The target was a DapH/DapD/GlmU-related protein from Actinomycetes, possibly a single domain of it. Its binding site comprised strands and adjoining loops, where hydrophobic side chains lay alongside basic ones. The binder was an antibody Fv. All structures and binding outcomes described here were computational predictions, and none came from an experiment.

Target sequence: MDGTIGDWALIGMGVQIVGRSDHLSSDIGVPIVRGTWVGDRAASRKDAVHIGIDVWIGAGSIVMSGISIGDGSIVASGSVVVRDVPPFSIVGGNPAKVLKQRFANTEDQQRHLAKLAALAP

Starting Fv: VH: EVQLVQSGAEVKKPGSSVKVSCKASGGPPAIIYYSWVRQAPGQGLEWMGAIIAAFSAANYAQKFQGRVTITADESTSTAYMELSSLRSEDTAVYYCARIDLMVLIGRYWGQGTLVTVSS VL: NFMLTQPHSVSESPGKTVTISCTRSSGSIDDQNVQWYQQRPGSAPTTVIYEDSKRPSGVPDRFSGSIDSSSNSASLTISGLKTEDEADYYCQSDESSVFIEIFGGGTKLTVL

In silico complex, binder last:
Amino acid sequence: MDGTIGDWALIGMGVQIVGRSDHLSSDIGVPIVRGTWVGDRAASRKDAVHIGIDVWIGAGSIVMSGISIGDGSIVASGSVVVRDVPPFSIVGGNPAKVLKQRFANTEDQQRHLAKLAALAP
Amino acid sequence: EVQLVQSGAEVKKPGSSVKVSCKASGGPPAIIYYSWVRQAPGQGLEWMGAIIAAFSAANYAQKFQGRVTITADESTSTAYMELSSLRSEDTAVYYCARIDLMVLIGRYWGQGTLVTVSS
Amino acid sequence: NFMLTQPHSVSESPGKTVTISCTRSSGSIDDQNVQWYQQRPGSAPTTVIYEDSKRPSGVPDRFSGSIDSSSNSASLTISGLKTEDEADYYCQSDESSVFIEIFGGGTKLTVL
Repeated sequence: MDGTIGDWALIGMGVQIVGRSDHLSSDIGVPIVRGTWVGDRAASRKDAVHIGIDVWIGAGSIVMSGISIGDGSIVASGSVVVRDVPPFSIVGGNPAKVLKQRFANTEDQQRHLAKLAALAP
Repeated sequence: EVQLVQSGAEVKKPGSSVKVSCKASGGPPAIIYYSWVRQAPGQGLEWMGAIIAAFSAANYAQKFQGRVTITADESTSTAYMELSSLRSEDTAVYYCARIDLMVLIGRYWGQGTLVTVSS
Repeated sequence: NFMLTQPHSVSESPGKTVTISCTRSSGSIDDQNVQWYQQRPGSAPTTVIYEDSKRPSGVPDRFSGSIDSSSNSASLTISGLKTEDEADYYCQSDESSVFIEIFGGGTKLTVL
């Protein structure tokens, strides 16, 4: 995995970060099994995953590379995350959609973040 | 399978308050969403508000803002809905419903609580 | 907020198929999942469809849910109608940016 994981993140058992291989689509005449592996390429934003602070990713979820999961967000178990997850969102399904917001308003979101910043990790 | 048991029927006077409870049976700790929906006689389902118990994050339908308070106690797996300044048009069956937001297998409904507001 | 519009009533004969529509007034029906609830007279609602088309355990496969993006609507289809299917049916979805639930007005199904 190339990318970042923020403080207080909770990653469930069996979560997979899977690559999106542009190389396969651009290498004419090269079979998929012979394409450049993610680890062989120069790092790029397309391959990187950013997982914010206070994120919970439910067990068995699949997260595509090159996306961001915003601060305070929750991914339901067994989800397939194919696009960026906004902060403080609860997402789920295949493909994952926003199901609910974690807090009722932005003020509560900021109050939560301020409390976390005051804690010792 | 989760079951929801609500508190018993109540008869209230105008201007008073009612607090209905909704206790869930069993289940491991999860991210639980409780929703409160009422149904006046002969009418459809009307959403009042909801809470995500783990975060104490509540939101209310605009119609009930200022009169309804929804809370949850995770230690007893119980949600509460309190409606104040009761009027005769608040006579309805009040339902709770529950979703486990980590597992997503649909919502379960309580049996309903009849609240009658009469002078 | 958007509205979900359902027909007030539908009827059909035993053994036949009925479809109950649920049309979203603004924004896309695809933005959030649609649930369907059955309410028999004097009883609490029960979930018959969640996440557009999934059935909870114990709901017969003659109940199906679908989405039609072109008409901005969801549908509940009940095949092989039985007299026990007489009930009120409600669709429900959420406002996408907050957890506010929107219910359709309900449809009374009569099995004649």

Binder residues are marked HC (heavy chain) or LC (light chain) and numbered sequentially along each chain, and unmarked residues belong to the target. Initially, CDR-H3 covered Trp56, Ile74, Ala76, Ile90 and Leu99, CDR-H2 met Arg102 to Ala104, and the light chain engaged Lys97, Val98 and Lys100. Each mutant was built from and compared with the best design up to that point, called the reference.

## Mutant 1

The CDR-L1 replacement LC p.Asn33Asp gave a far poorer predicted binder. The asparagine had hydrogen-bonded to Lys97. Although a carboxylate could in principle pair with that lysine, the mutant could not be placed reliably on the target, leaving the loss unexplained.

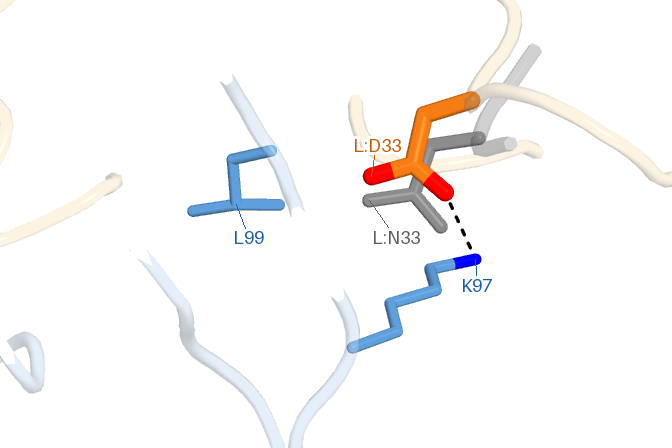
LC p.Asn33Asp is shown with the old side chain in gray, the new one in orange, and target Lys97 and Leu99 in blue. The close-ups each come from a single predicted structure, whose polar contacts are dashed; the description keeps to bonds found in a majority of the models.

## Mutant 2

LC p.Ser96Phe, in CDR-L3, ranked about level with the reference and was not kept. The serine had grazed Gln101, whereas the ring rested against both Val98 and Gln101. The hydrogen bond from LC Asn33 to Lys97 disappeared, possibly offsetting the added packing.

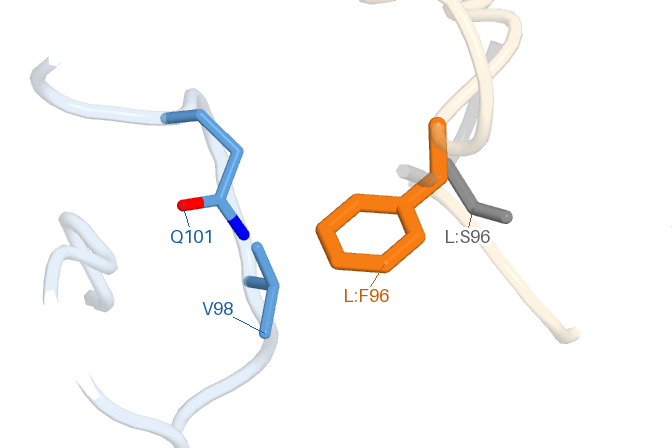
LC p.Ser96Phe is shown with target Val98 and Gln101.

## Mutant 3

HC p.Ala57Lys in CDR-H2, combined with LC p.Asp94Ser, LC p.Ser96Ala and LC p.Phe99Pro in CDR-L3, greatly underperformed in silico. In the reference, HC Ala57 had touched Phe103, while LC Asp94 and LC Phe99 held Lys100 through a salt bridge and packing, respectively. No dependable complex emerged. Removing an acid and adding a lysine may have suited this basic site poorly, but individual effects were not separable.

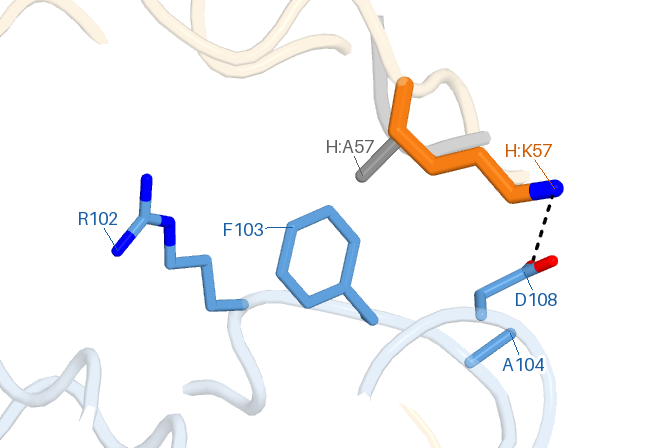
HC p.Ala57Lys is shown with target Arg102, Phe103, Ala104 and Asp108.

## Mutant 4

With HC p.Phe55Leu in CDR-H2, the Fv was expected to be a much weaker binder. The phenylalanine had lain against Ile74 and Arg102. Leucine preserved hydrophobicity but offered neither a flat ring nor a charge to the arginine, a tentative explanation because the mutant's binding geometry was uncertain.

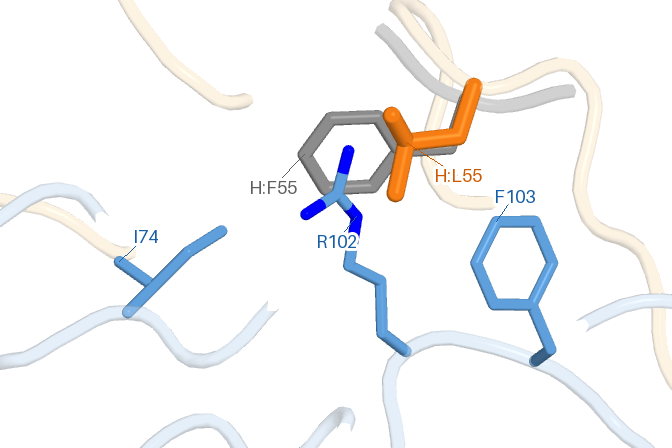
HC p.Phe55Leu is shown with target Ile74, Arg102 and Phe103.

## Mutant 5

LC p.Asn33Tyr outperformed the starting design in silico and became the reference. In place of the asparagine's hydrogen bond to Lys97, the tyrosine packed against Gly93, Lys97 and Leu99 and hydrogen-bonded to the backbone of Asn94 and Pro95. A ring tipped with a hydroxyl probably suited this loop by covering nonpolar surface while reaching exposed peptide groups. LC Asp30 also gained a backbone hydrogen bond with Lys97, although HC Ile52 lost contact with Arg102.

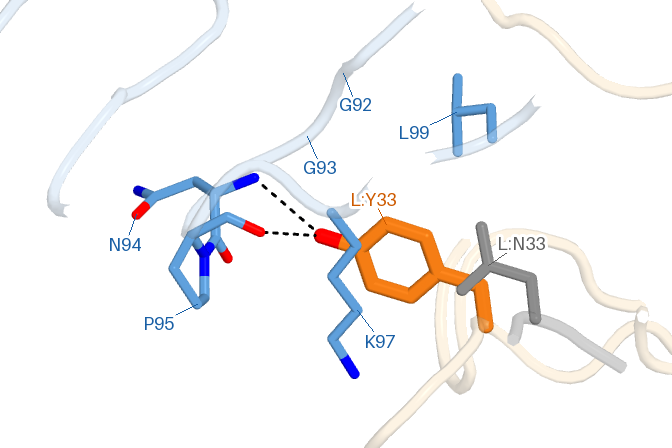
LC p.Asn33Tyr is shown with target Gly92 to Pro95, Lys97 and Leu99.

## Mutant 6

The CDR-H1 replacement HC p.Tyr33Gln ranked lower than the reference. Glutamine still lay against Lys100, as tyrosine had, but HC Leu101 lost contact with that lysine. The LC Tyr33 contact with Leu99 and the LC Asp52 salt bridge to Lys97 also vanished, suggesting that the HC Tyr33 ring helped seat the wider interface.

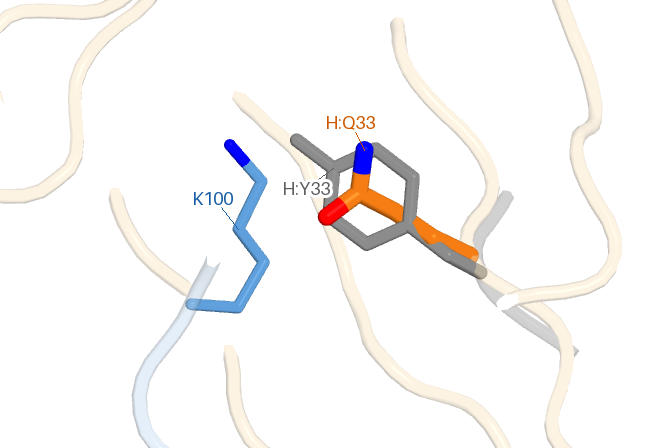
HC p.Tyr33Gln is shown with target Lys100.

## Mutant 7

Together, HC p.Ile31Tyr, HC p.Ala57Gln, LC p.Tyr33Arg and LC p.Glu51Lys produced a far poorer predicted binder. HC Ile31 had contacted Trp56 and Ile74, HC Ala57 had met Phe103, and LC Glu51 had brushed Gly93. The new contacts could not be assigned with confidence. Losing LC Tyr33 and placing positive charges near Lys97 were plausible causes, though neither was isolated here.

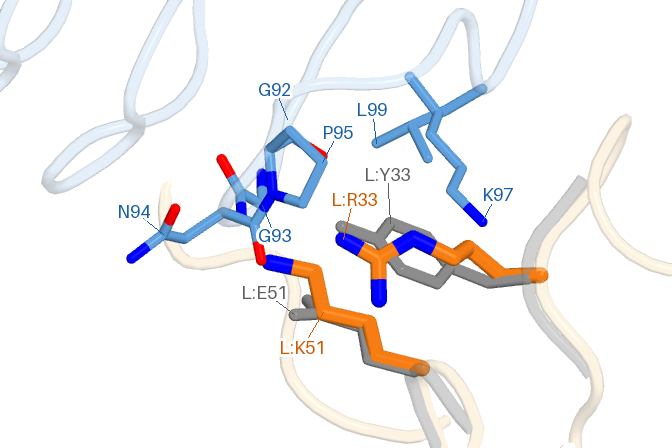
LC p.Tyr33Arg and LC p.Glu51Lys are superimposed on the reference pose, with target Gly92 to Pro95, Lys97 and Leu99.

## Mutant 8

On its own, LC p.Tyr33Gln ranked far lower. Glutamine only skimmed Gly92, Lys97 and Leu99, reproducing neither the tyrosine's packing nor its hydrogen bonds to the loop backbone. A flexible amide apparently lacked the necessary reach and surface.

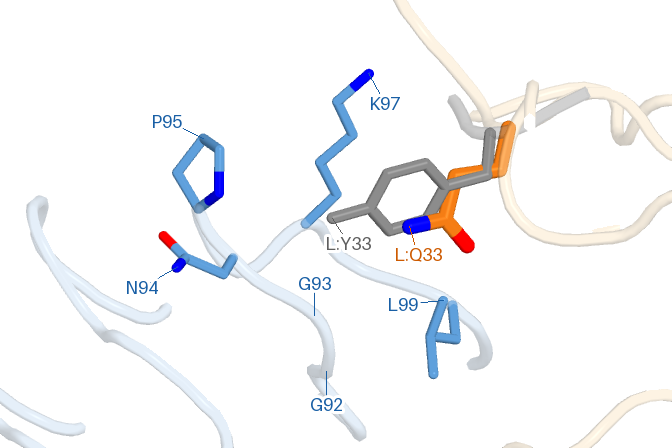
LC p.Tyr33Gln is shown with target Gly92 to Pro95, Lys97 and Leu99.

## Mutant 9

A mutant carrying HC p.Phe55Val, HC p.Ala57Leu, LC p.Glu51Asp and LC p.Phe99Asp underperformed in silico. HC Val55 kept Arg102 and Phe103 but lost Ile74, HC Leu57 met Asp108 instead of Phe103, and LC Asp51 made no consistent contact. LC Asp99 gave up packing with Val98 and Leu99 but hydrogen-bonded to the Gln101 backbone. The salt bridge to Lys97 was also lost. These losses may have outweighed the new bond, but no single replacement could be blamed.

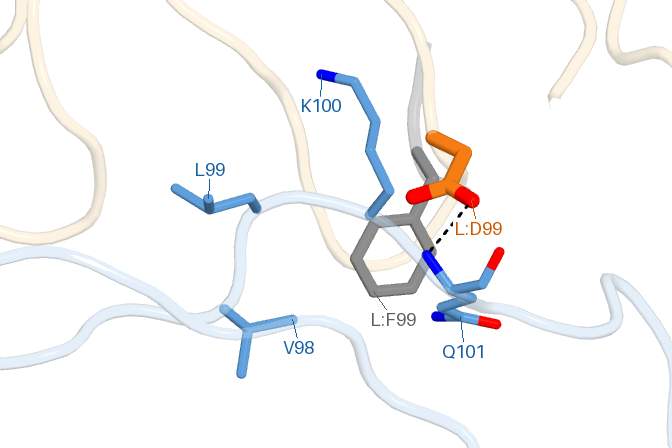
LC p.Phe99Asp is shown with target Val98 to Gln101.

## Mutant 10

A weaker binder was expected from LC p.Asp94Asn. The aspartate had formed a salt bridge with Lys100, which the similarly sized but neutral asparagine scarcely contacted. This pointed to a need for negative charge, although the LC Tyr33 contact with Leu99 and the LC Asp52 bridge to Lys97 were lost as well.

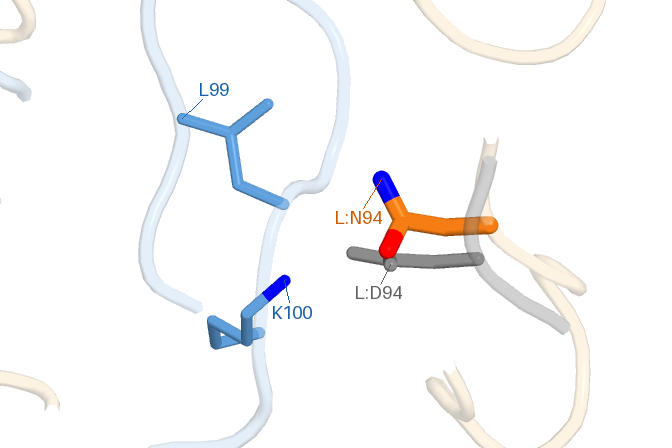
LC p.Asp94Asn is shown with target Leu99 and Lys100.

## Mutant 11

LC p.Asp31Ile, in CDR-L1, left predicted binding essentially unchanged and was not retained. Both side chains made only marginal contact with Lys97, consistent with a peripheral position that tolerated very different chemistry.

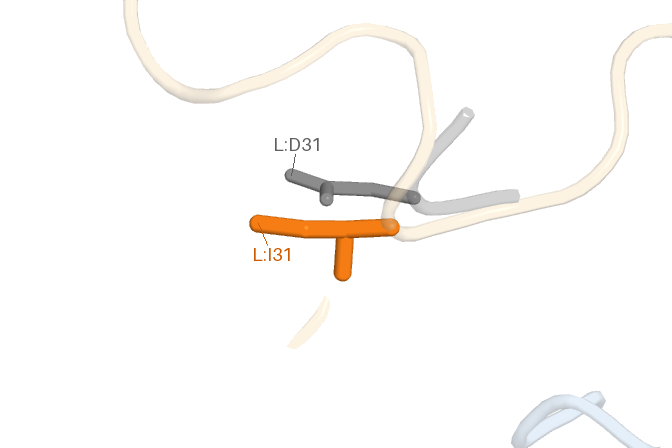
LC p.Asp31Ile is shown with no target residue near enough to be drawn.

## Mutant 12

The CDR-H3 replacement HC p.Leu101Trp ranked far below the reference. Leucine had fitted against Ile90 and Lys100. No reliable arrangement was obtained with tryptophan, whose bulky indole may have exceeded the available space.

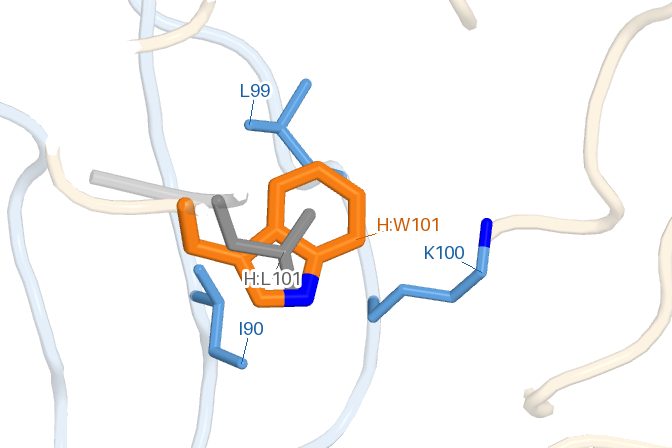
HC p.Leu101Trp is shown with target Ile90, Leu99 and Lys100.

## Mutant 13

HC p.Phe55Asp performed comparably in silico, and the reference stood. Aspartate lost the ring's contact with Ile74, kept those with Arg102 and Phe103, and added a salt bridge to Arg102. Elsewhere, LC Asp52 lost its bridge to Lys97. Charge pairing may have compensated for the missing ring as leucine could not, although leucine was tested in an earlier reference.

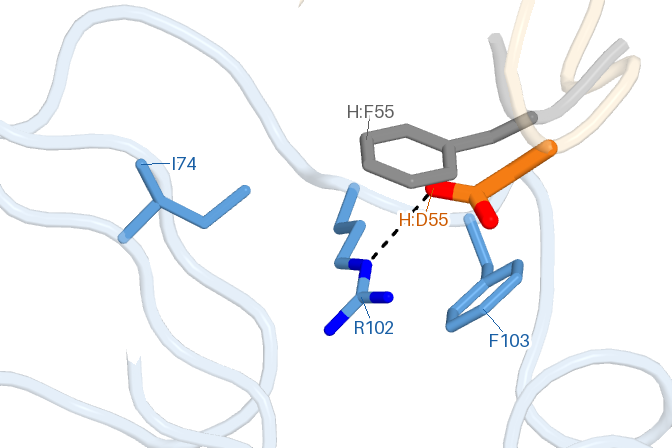
HC p.Phe55Asp is shown with target Ile74, Arg102 and Phe103.

## Mutant 14

Combining HC p.Ile31Leu, HC p.Ala57Ser, LC p.Asp52Tyr and LC p.Phe99Tyr gave a better predicted binder, which became the reference. HC Leu31 reached Ile90 in addition to Trp56 and Ile74. HC Ser57 exchanged packing with Phe103 for hydrogen bonds to the backbone of Arg102 and Ala104. In CDR-L2, LC Tyr52 lay against Lys97 in place of the salt bridge, while LC Tyr99 contacted Lys100 and Ala104 rather than the stretch from Val98 to Gln101. The gain could be assigned only to the set as a whole.

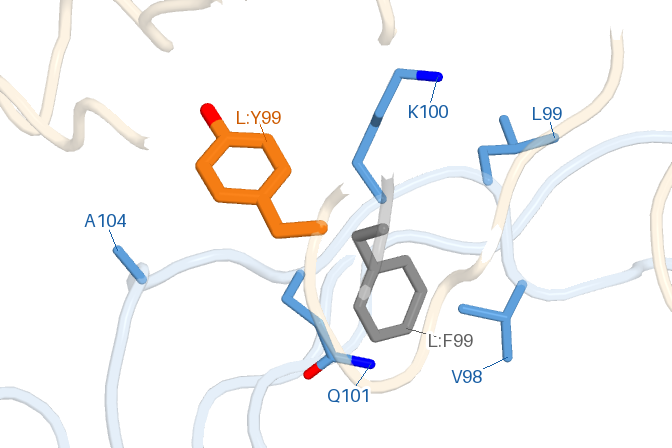
LC p.Phe99Tyr is shown with target Val98 to Gln101 and Ala104.

## Mutant 15

LC p.Tyr99Asn ranked higher and was carried forward. Asparagine kept the contact with Lys100, left Ala104, and both touched Gln101 and hydrogen-bonded to its backbone. HC Tyr33 gained a hydrogen bond to Lys100, and the like charge of HC Arg107 no longer lay near that lysine. HC Phe55 and HC Ser57 gained contact with Phe103, though the serine lost its bond to Ala104. The compact amide probably suited the strand backbone better than the large ring had.

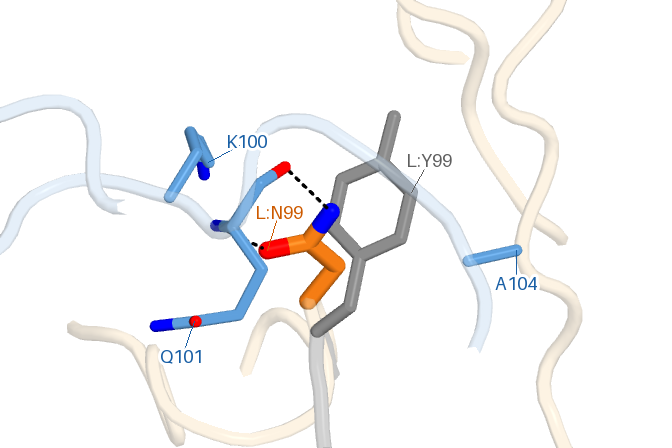
LC p.Tyr99Asn is shown with target Lys100, Gln101 and Ala104.

## Final design and target preferences

Mutant 15 was the best design overall, ranking far higher than the start with a confidently modelled interface. It differed from the start by HC p.Ile31Leu, HC p.Ala57Ser, LC p.Asn33Tyr, LC p.Asp52Tyr and LC p.Phe99Asn.

Final Fv: VH: EVQLVQSGAEVKKPGSSVKVSCKASGGPPALIYYSWVRQAPGQGLEWMGAIIAAFSSANYAQKFQGRVTITADESTSTAYMELSSLRSEDTAVYYCARIDLMVLIGRYWGQGTLVTVSS VL: NFMLTQPHSVSESPGKTVTISCTRSSGSIDDQYVQWYQQRPGSAPTTVIYEYSKRPSGVPDRFSGSIDSSSNSASLTISGLKTEDEADYYCQSDESSVNIEIFGGGTKLTVL

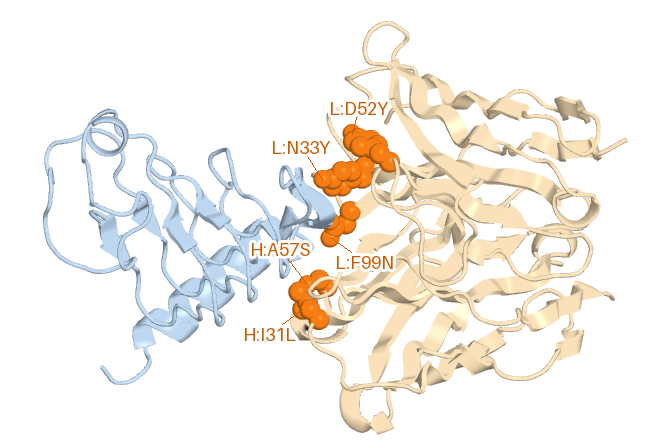
The final complex is shown with the target in pale blue, the binder in pale orange, and side chains differing from the start as orange spheres.

The predictions favored a hydrophobic heavy-chain patch flanked by partners for the target's basic residues and exposed backbone. HC Leu31, HC Leu101, HC Met102 and HC Leu104 covered the nonpolar surface, although the last two were never varied. Single replacements supported tyrosine at LC 33 for the Gly93 to Pro95 loop, a small amide at LC 99 for the Gln101 backbone, and an acid at LC 94 with tyrosine at HC 33 around Lys100. HC 55 accepted phenylalanine or aspartate beside Arg102, whereas HC Ser57, HC Leu31 and LC Tyr52 were supported only as part of a group. LC 31 and LC 96 each tolerated a hydrophobic replacement without benefit. The predictions disfavored tryptophan at HC 101, leucine at HC 55, glutamine at HC 33, aspartate or glutamine at LC 33, and removal of the charge at LC 94.